Mutating a helical minibinder against an Oryzias ribonuclease A-domain protein

The target is a ribonuclease A-domain protein from Oryzias, or possibly one domain of it: MKTLSACFLLVLLSAVGHTEAQFQKQVVSAMEPGQCREKMAEIHEDCFHSDTFIVTDEAKINALCQGVDGDMKTFSKDVFKIVDCTRKTEKPCVYEGVVHTKSKLKLKCQKNLPVKFLGAARN

The starting binder is a 67-residue minibinder: NQIQQLERIERLLYQRLERLLNLMKKNPGRYAYYKRQFDQTWDRLERVEEERDRAEREQQQQQQQQQ

Computed backbone of the complex, before any changes:
């Protein structure tokens, strides 16, 4: 009954660090809406249905979680450029990209670092 | 009109969330107190945003059916 699985322990440790690392994959320094297929393929398996890319640098996004320790939801005071990629067809894999240049962000923070995008606030 | 009212409520809820964030930062000894209010306000915001999204989808579907 006491089966210690090194794989199970590694998965748990990876999940904590992986959540922050997974979030950073949707933060990009530059992107245009026509690049949805390329960007989606970099972070998702085959023709994933949708995601949002936040066009900013790492320091600016990390700053949103500074100053409050613990698990916390927050939102940005400043606006960011985002690109919403939504799958139009699966075969062939085609995306529609929509740019929002003035979106406030909702994020989940853990240990003063962003770990999950919770959505854009609508103006 | 319903969508506009929900958007107004969303703006008010975001203002309250901002005040609560500031109160938590300024009053770490009362963090749990303000955190509860923050979480309740955040849950209310999510429900309002979901209701607005639903209303927008229904309006869009009605416009497509009328064309």
């Amino acid at each position: 009954m006491k089966t210690l699985s090194a794989c199970f322990l590694l998965v748990l440790l990876s999940a904590v660090g992986h959540t922050e690392a997974q979030f950073q994959k949707q933060v990009v320094s530059a992107m245009e809406p026509g690049q949805c297929r390329e960007k989606m393929a970099e972070i998702h398996e085959d023709c994933f249905h949708s995601d949002t890319f936040i066009v900013t640098d790492e320091a600016k996004i990390n700053a949103l979680c500074q100053g409050v320790d613990g698990d916390m939801k927050t939102f940005s005071k400043d606006v960011f450029k985002i690109v919403d990629c939504t799958r139009k067809t699966e075969k062939p894999c085609v995306y529609e990209g929509v740019v929002h240049t003035k979106s406030k962000l909702k994020l989940k923070c853990q240990k003063n670092l962003p770990v999950k995008f919770l959505g854009a606030a609508r103006n | 009109n319903q969508i506009q009212q929900l958007e107004r409520i969303e703006r008010l809820l975001y203002q309250r969330l901002e005040r609560l964030l500031n109160l938590m930062k300024k009053n770490p000894g009362r963090y749990a107190y303000y955190k509860r209010q923050f979480d309740q306000t955040w849950d209310r915001l999510e429900r309002v945003e979901e209701e607005r999204d639903r209303a927008e989808r229904e309006q869009q579907q009605q416009q497509q059916q009328q064309q």

The site centres on a target strand running from Asp71 to Phe75, with Lys106 on another strand and Lys77, Ala121 and Arg122 in loops. The binder's first helix lays Tyr14, Leu17, Glu18 and Leu21 against target Phe75. Its second helix sets Phe38 and Trp42 along the strand, while Glu49 and Asp53 pair with target Lys106 and Arg122, respectively. All structures and binding outcomes here are computed, not measured. Each step mutates the running best, which at first is the starting binder.

Here is the call for Leu21Tyr: predicted binding is down. Leu21, in the first helix, rests against target Phe75, and with tyrosine there the complex cannot be modelled reliably. A larger ring with a polar tip may fit poorly where leucine makes a simple hydrophobic contact. Leucine stays.

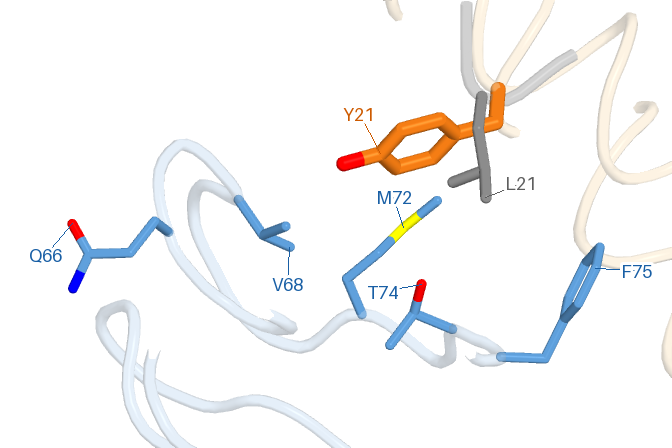
Leu21Tyr near target Met72, Thr74 and Phe75, with the old side chain in gray, the new one in orange and target residues in blue. The close-ups each come from a single predicted structure, whose polar contacts are dashed; the text follows the consensus of the predictions, so the two can differ.

Here's my read on Tyr14Asp, Tyr31Ala and Trp42Asp: probably a large loss in predicted affinity. Tyr14 lies against target Phe75, Lys106 and Ala121, Trp42 covers target Lys73, Thr74 and Lys106, and Tyr31 only grazes the site. The variant has no dependable pose and is dropped. Aspartates might seem suited to nearby lysines, but they cannot supply a ring's broad surface. This step does not separate the three effects.

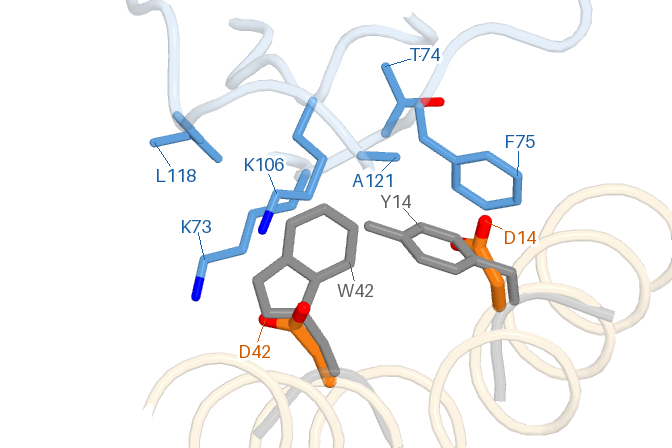
Trp42Asp and Tyr14Asp, overlaid on the earlier pose, with target Lys73, Phe75, Lys106 and Ala121.

Tyr14Phe with Asp43Phe in the binder is predicted to weaken binding to the target. Phe14 keeps the tyrosine's partners, and position 43 makes no lasting contact either way. Target Arg122 trades its salt bridge with binder Asp53 for one with binder Glu7. These contacts do not explain the loss, and neither mutation is kept.

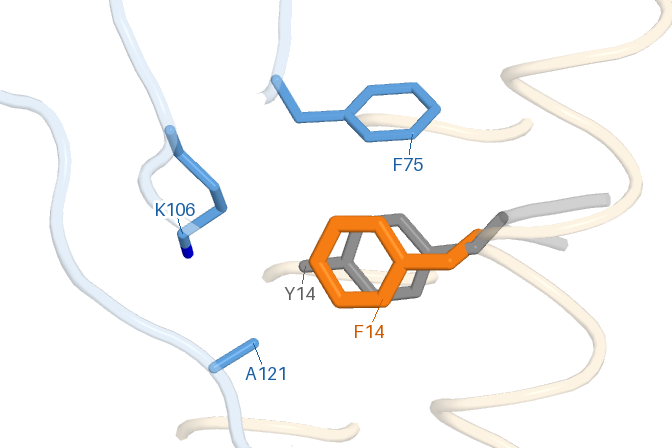
Tyr14Phe beside target Phe75, Lys106 and Ala121.

The call for Asp53Gln is that predicted binding stays flat. Neutral glutamine gives up the second-helix aspartate's salt bridge to target Arg122. That pairing seems to be worth little, as is common where water competes for the charges. The running best is unchanged.

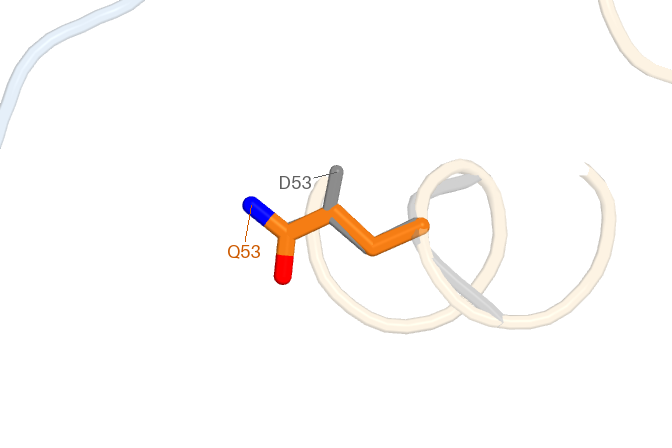
Asp53Gln, with the old binder overlaid on the new pose and no target residue near enough to draw.

My read on Tyr14Met, Leu17Val and Glu49Gln is a probable large loss in modelled affinity. Tyr14 and Leu17 both lean on target Phe75, and Glu49 pairs with target Lys106. The mutations remove a ring, shorten a hydrophobic side chain and cancel a charge, any of which could matter. No trustworthy complex emerges, and the set is discarded.

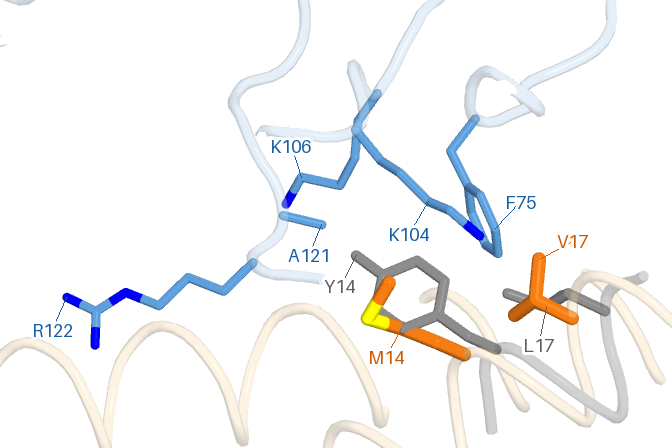
Tyr14Met and Leu17Val with target Phe75, Lys106 and Ala121.

Glu46Asp in the binder is expected to leave binding about as it is. In the second helix, Glu46 only brushes target Lys73, whereas the shorter aspartate forms a salt bridge with target Lys106. Binder Glu18 meanwhile slips off target Phe75. The changes may cancel or may both be minor, and glutamate stays.

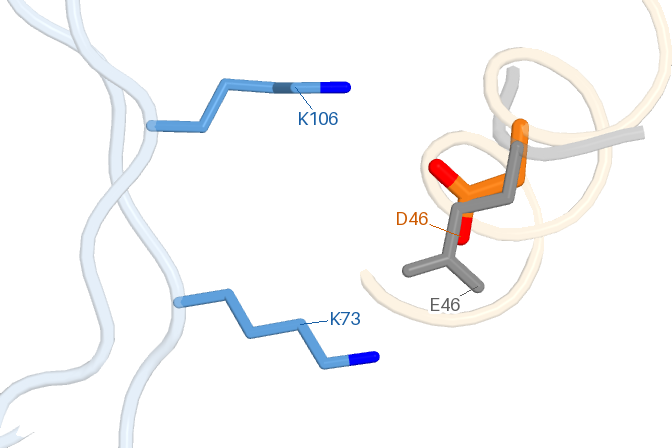
Glu46Asp with target Lys73 and Lys106.

Here is the call for Glu18Asp with Asn22Gln: predicted binding is up. Asp18 keeps the salt bridge to target Lys77 but no longer lies against target Phe75, while position 22 skims that same lysine before and after. A shorter acid may hold the charge pair with less flexibility to lose, though the gain cannot be assigned to either mutation alone. Both first-helix changes enter the running best.

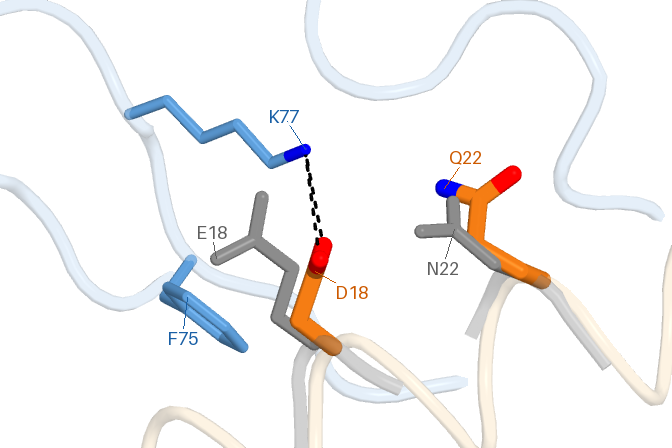
Glu18Asp and Asn22Gln beside target Phe75 and Lys77.

Here's my read on Trp42Asp alone: probably a steep loss in computed affinity. Without the indole ring across target Lys73, Thr74 and Lys106, the binder cannot be placed with confidence. Lysine has a long hydrocarbon stem beneath its charge, so this patch plausibly needs a broad nonpolar cover more than another acid. Tryptophan stays.

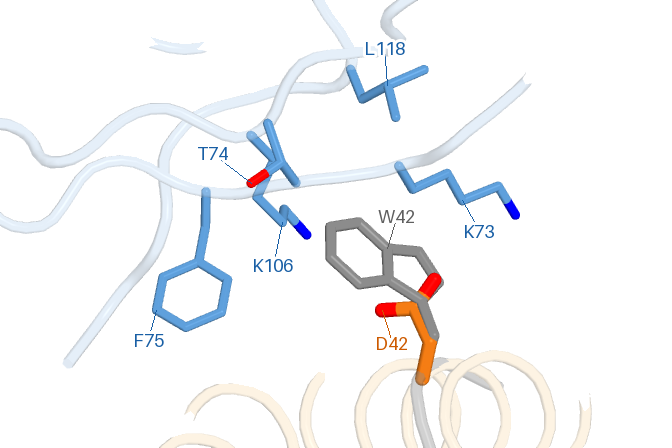
Trp42Asp, overlaid on the earlier pose, with target Lys73, Thr74 and Lys106.

Together, Lys35Glu, Trp42Gln and Glu56Trp are predicted to weaken binding greatly. In the running best, Lys35 rests on target Met72 and Glu56 pairs with target Arg122, on either side of Trp42 along the second helix. The variant finds no reliable pose and is set aside. Losing Trp42 could be enough, given the previous step, but the other mutations may contribute.

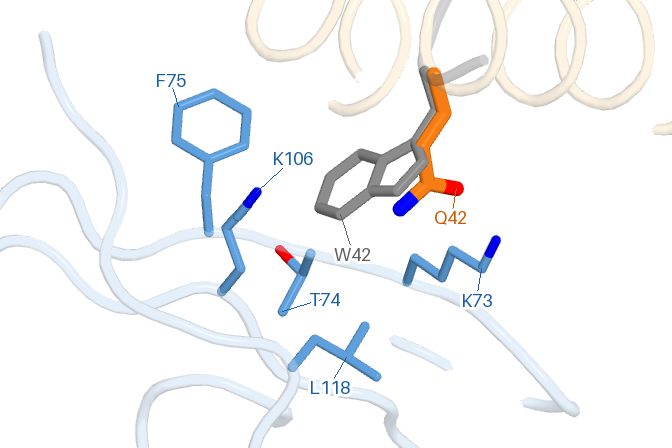
Trp42Gln, overlaid on the earlier pose, with target Lys73, Thr74 and Lys106.

For Trp42Ser with Asp53Pro, the call is that predicted binding falls sharply. Serine is too small to cover the tryptophan's patch. Proline removes the salt bridge to target Arg122 and, lacking a backbone amide hydrogen, may also disrupt the second helix. The bound arrangement is uncertain, and neither mutation is kept.

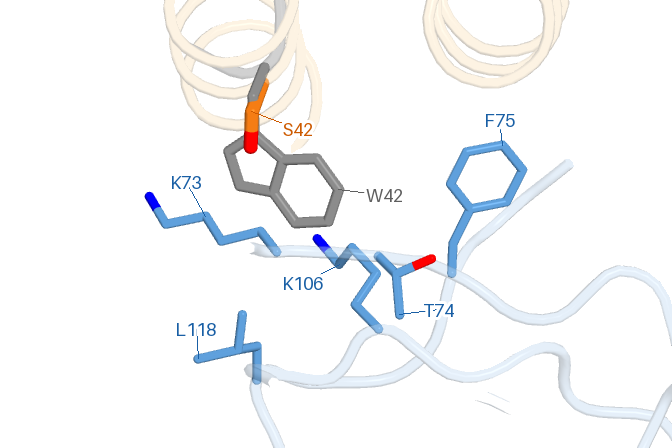
Trp42Ser, overlaid on the earlier pose, with target Lys73, Thr74 and Lys106.

I read Glu49Trp with Glu56Trp as a likely large loss in predicted affinity. These glutamates pair with target Lys106 and Arg122, respectively, and replacing both leaves no convincing pose. Bulky neutral rings appear to be poor substitutes at one or both positions, however well tryptophan serves at 42. The acids stay.

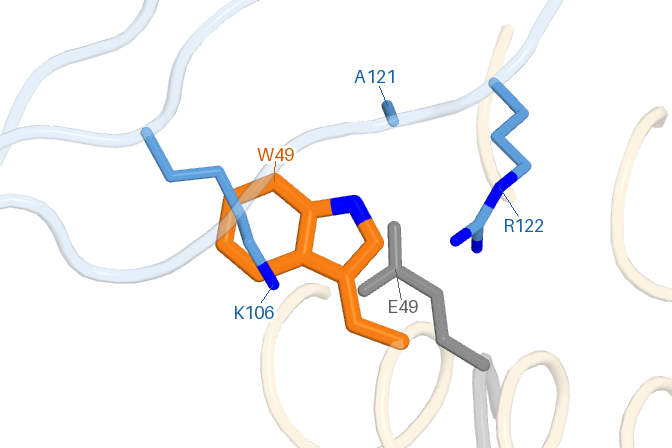
Glu49Trp with target Lys106, Ala121 and Arg122.

Glu10Pro, Tyr14Ile and Asp18Ser in the binder are computed to weaken binding severely. Beforehand, Glu10 just reaches target Arg122, Tyr14 sits on target Phe75 and Ala121, and Asp18 pairs with target Lys77. The new contacts cannot be modelled with confidence. A distorted first helix, a missing ring and a lost charge are all possible causes, and the set is dropped.

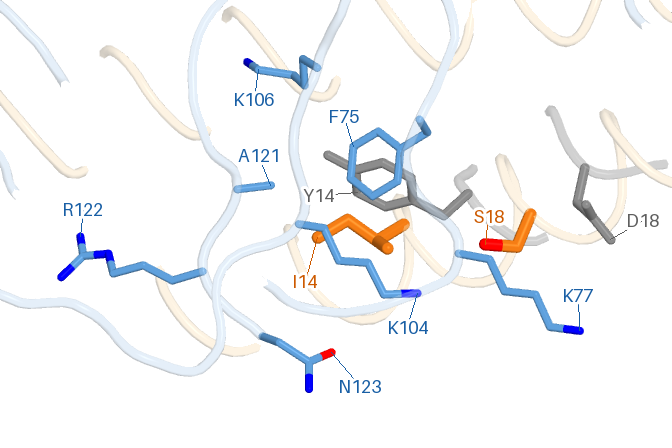
Tyr14Ile and Asp18Ser with target Phe75, Lys77 and Ala121.

Here is the call for Lys35Arg: predicted binding is up. Arginine keeps the contact with target Met72 and adds a hydrogen bond to the backbone of target Asp71. Binder Glu46 also gains a salt bridge to target Lys73. The longer side chain probably preserves lysine's nonpolar contact while bringing its guanidinium group within reach of the strand. Arg35 joins the running best.

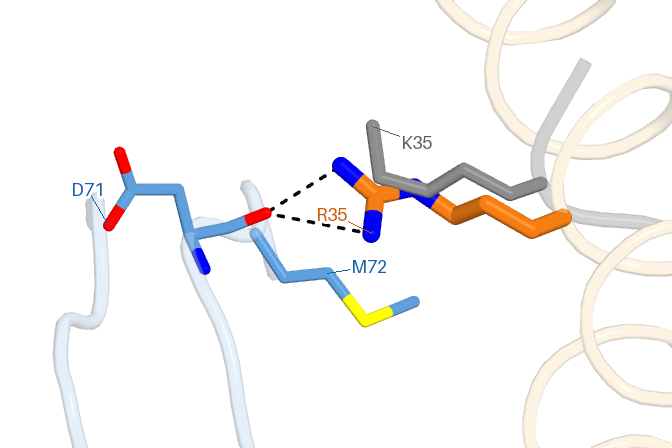
Lys35Arg beside target Asp71 and Met72.

Here's my read on Glu7Ala: probably no real difference in predicted affinity. Neither side chain holds on to the target from this early part of the first helix. Binder Glu10 picks up a salt bridge with target Arg122, to no evident benefit. The running best stays as it is.

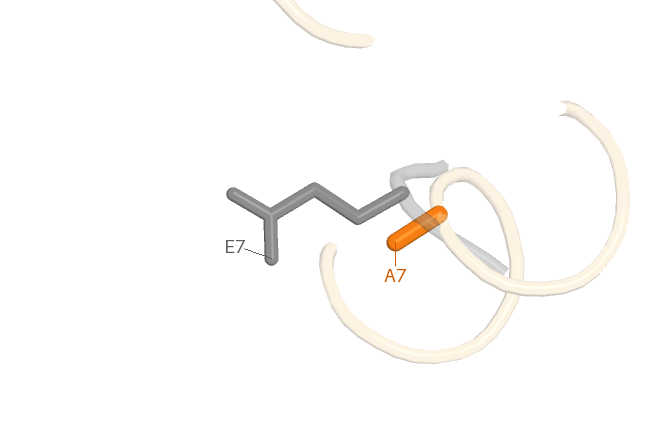
Glu7Ala, with no target residue near enough to draw.

Glu10Trp in the binder is predicted to weaken binding greatly. Where glutamate only grazes target Arg122, tryptophan settles against both it and target Ala121. Binder Tyr14 shifts, leaving target Ala121 and Asn123 for target Lys104 and a hydrogen bond to the backbone of target Ser76, and binder Asp18 meets target Phe75. The bulky ring may push the first helix into a less favorable position despite the new contacts. Glutamate stays.

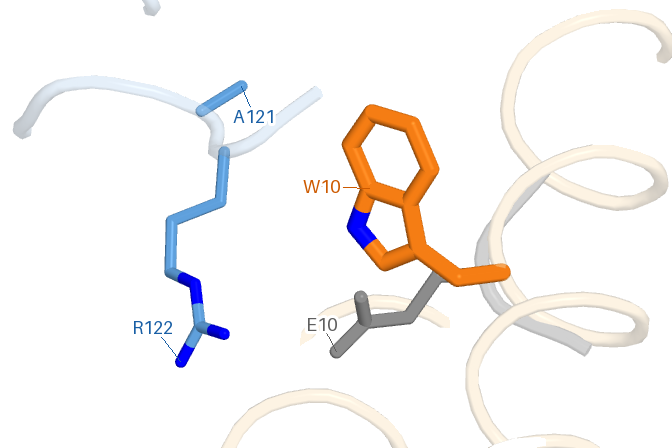
Glu10Trp beside target Ala121 and Arg122.

The call for Arg35Asn with Arg52Ile is that predicted binding is far down. The short asparagine loses both the hydrogen bond to target Asp71 and the contact with target Met72. Ile52 still lies against target Arg122, now without a like charge beside it. Binder Glu46 also loses target Lys73, and binder Tyr14 loses target Asn123. Position 35 is the likelier cause, though it is not isolated here, and both arginines stay.

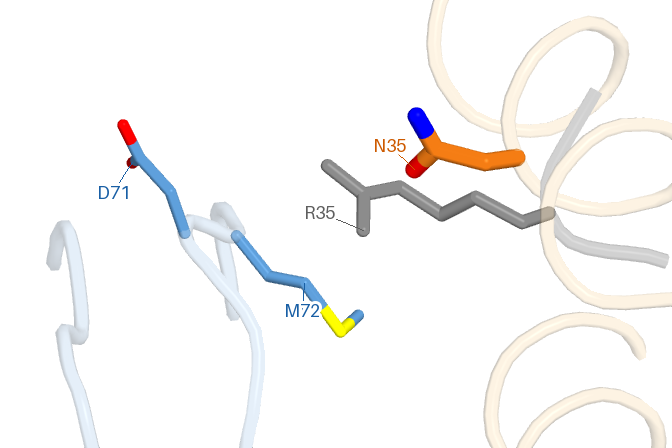
Arg35Asn with target Asp71 and Met72.

My read on Gln5Arg, Glu7Ala and Phe38Tyr is a probable gain in modelled affinity. Positions 5 and 7 make no lasting target contact before or after. Phe38 lies against target Met72 and Lys73, while Tyr38 keeps the methionine contact and hydrogen-bonds to that lysine's backbone. Binder Trp42 also reaches target Phe75, as binder Met24 leaves target Met72. The new hydroxyl is an appealing explanation, since Glu7Ala alone changes little, but a role for Gln5Arg cannot be excluded. All three are carried forward.

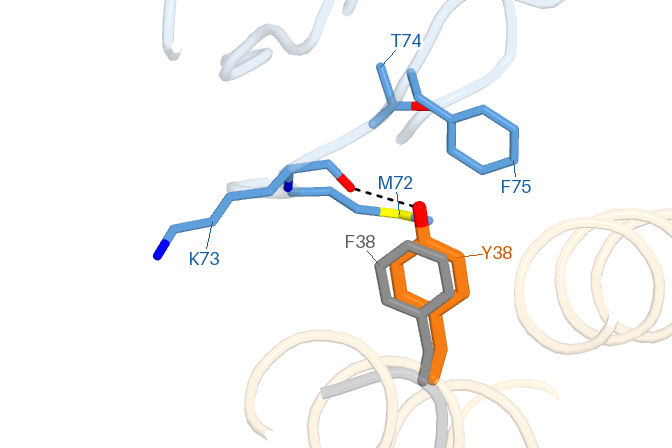
Phe38Tyr along target Met72, Lys73, Thr74 and Phe75.

Asn27Asp in the binder is expected to leave binding much the same. This residue sits in the loop between the helices and has no steady partner on the target in either form, so the added charge presumably has little to act on. Asparagine stays.

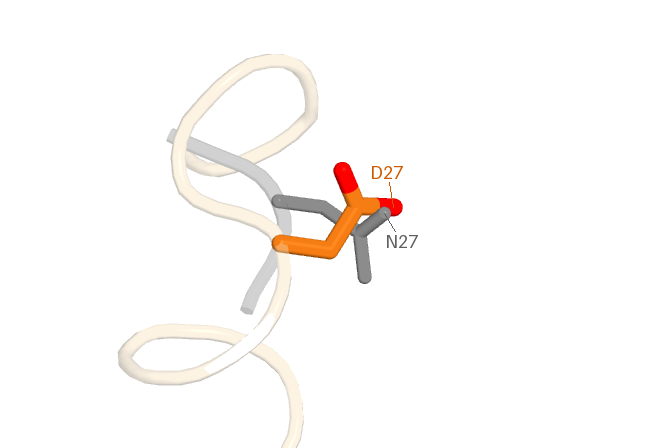
Asn27Asp, with no target residue near enough to draw.

Here is the call for Leu17Ile with Asp53Pro: predicted binding is sharply down. Ile17 still meets target Phe75, but binder Leu21 loses that ring, and Pro53 gives up the salt bridge to target Arg122. Binder Met24 and Tyr38 gain packing with target Met72 and Lys73, respectively. Since Asp53Gln sheds the same bridge with little effect, helix distortion by proline or an awkward fit of the branched isoleucine seems the likelier cause. Neither is kept.

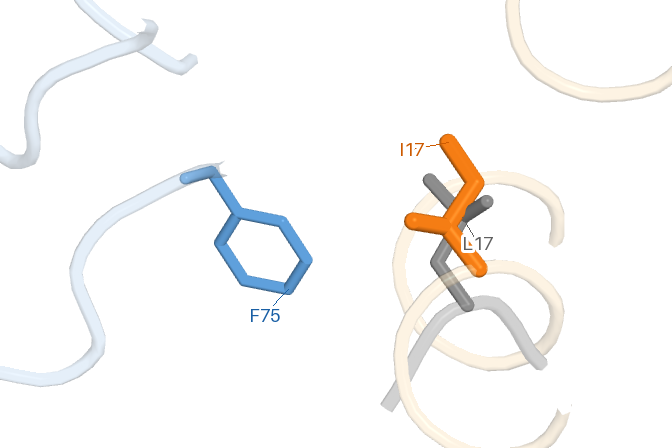
Leu17Ile beside target Phe75.

The best design overall carries Gln5Arg, Glu7Ala, Glu18Asp, Asn22Gln, Lys35Arg and Phe38Tyr. It is predicted to bind far better than the starting binder, and its interface is modelled with confidence.

Its sequence is: NQIQRLARIERLLYQRLDRLLQLMKKNPGRYAYYRRQYDQTWDRLERVEEERDRAEREQQQQQQQQQ

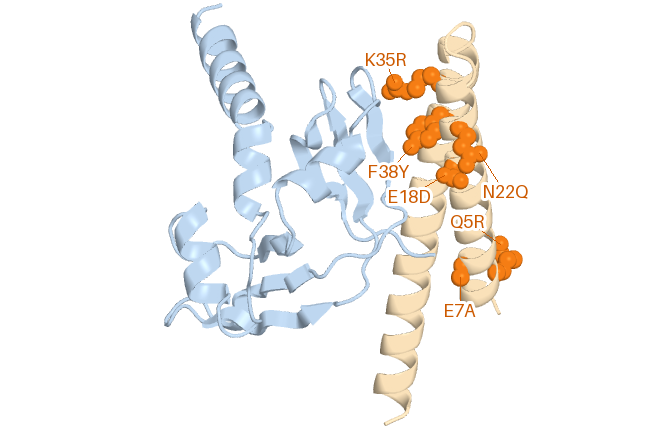
The whole final complex, with the target in pale blue, the binder in pale orange and side chains that differ from the start as orange spheres.

The predictions favor a binder that covers the target strand with nonpolar surface and hydrogen-bonds to its backbone. The clearest need is tryptophan at binder position 42, lying over target Lys73, Thr74, Phe75 and Lys106. Binder Tyr14, Leu17 and Leu21 gather around target Phe75, and every variant that alters them fares worse, although only position 21 is tested alone. Arginine at 35 and, less certainly, tyrosine at 38 are favored, each resting on target Met72 while bonding to the strand's backbone.

Around this core, the favored design sets acids opposite the target's positive charges: binder Asp18 faces Lys77, Glu46 faces Lys73, Glu49 faces Lys106, and Asp53 and Glu56 face Arg122. An individual salt bridge can matter little, as at position 53. The predictions argue against small or polar replacements for Trp42, tyrosine at 21, tryptophan at 10 or at 49 and 56 together, and combinations that shorten Arg35 or put proline in either helix.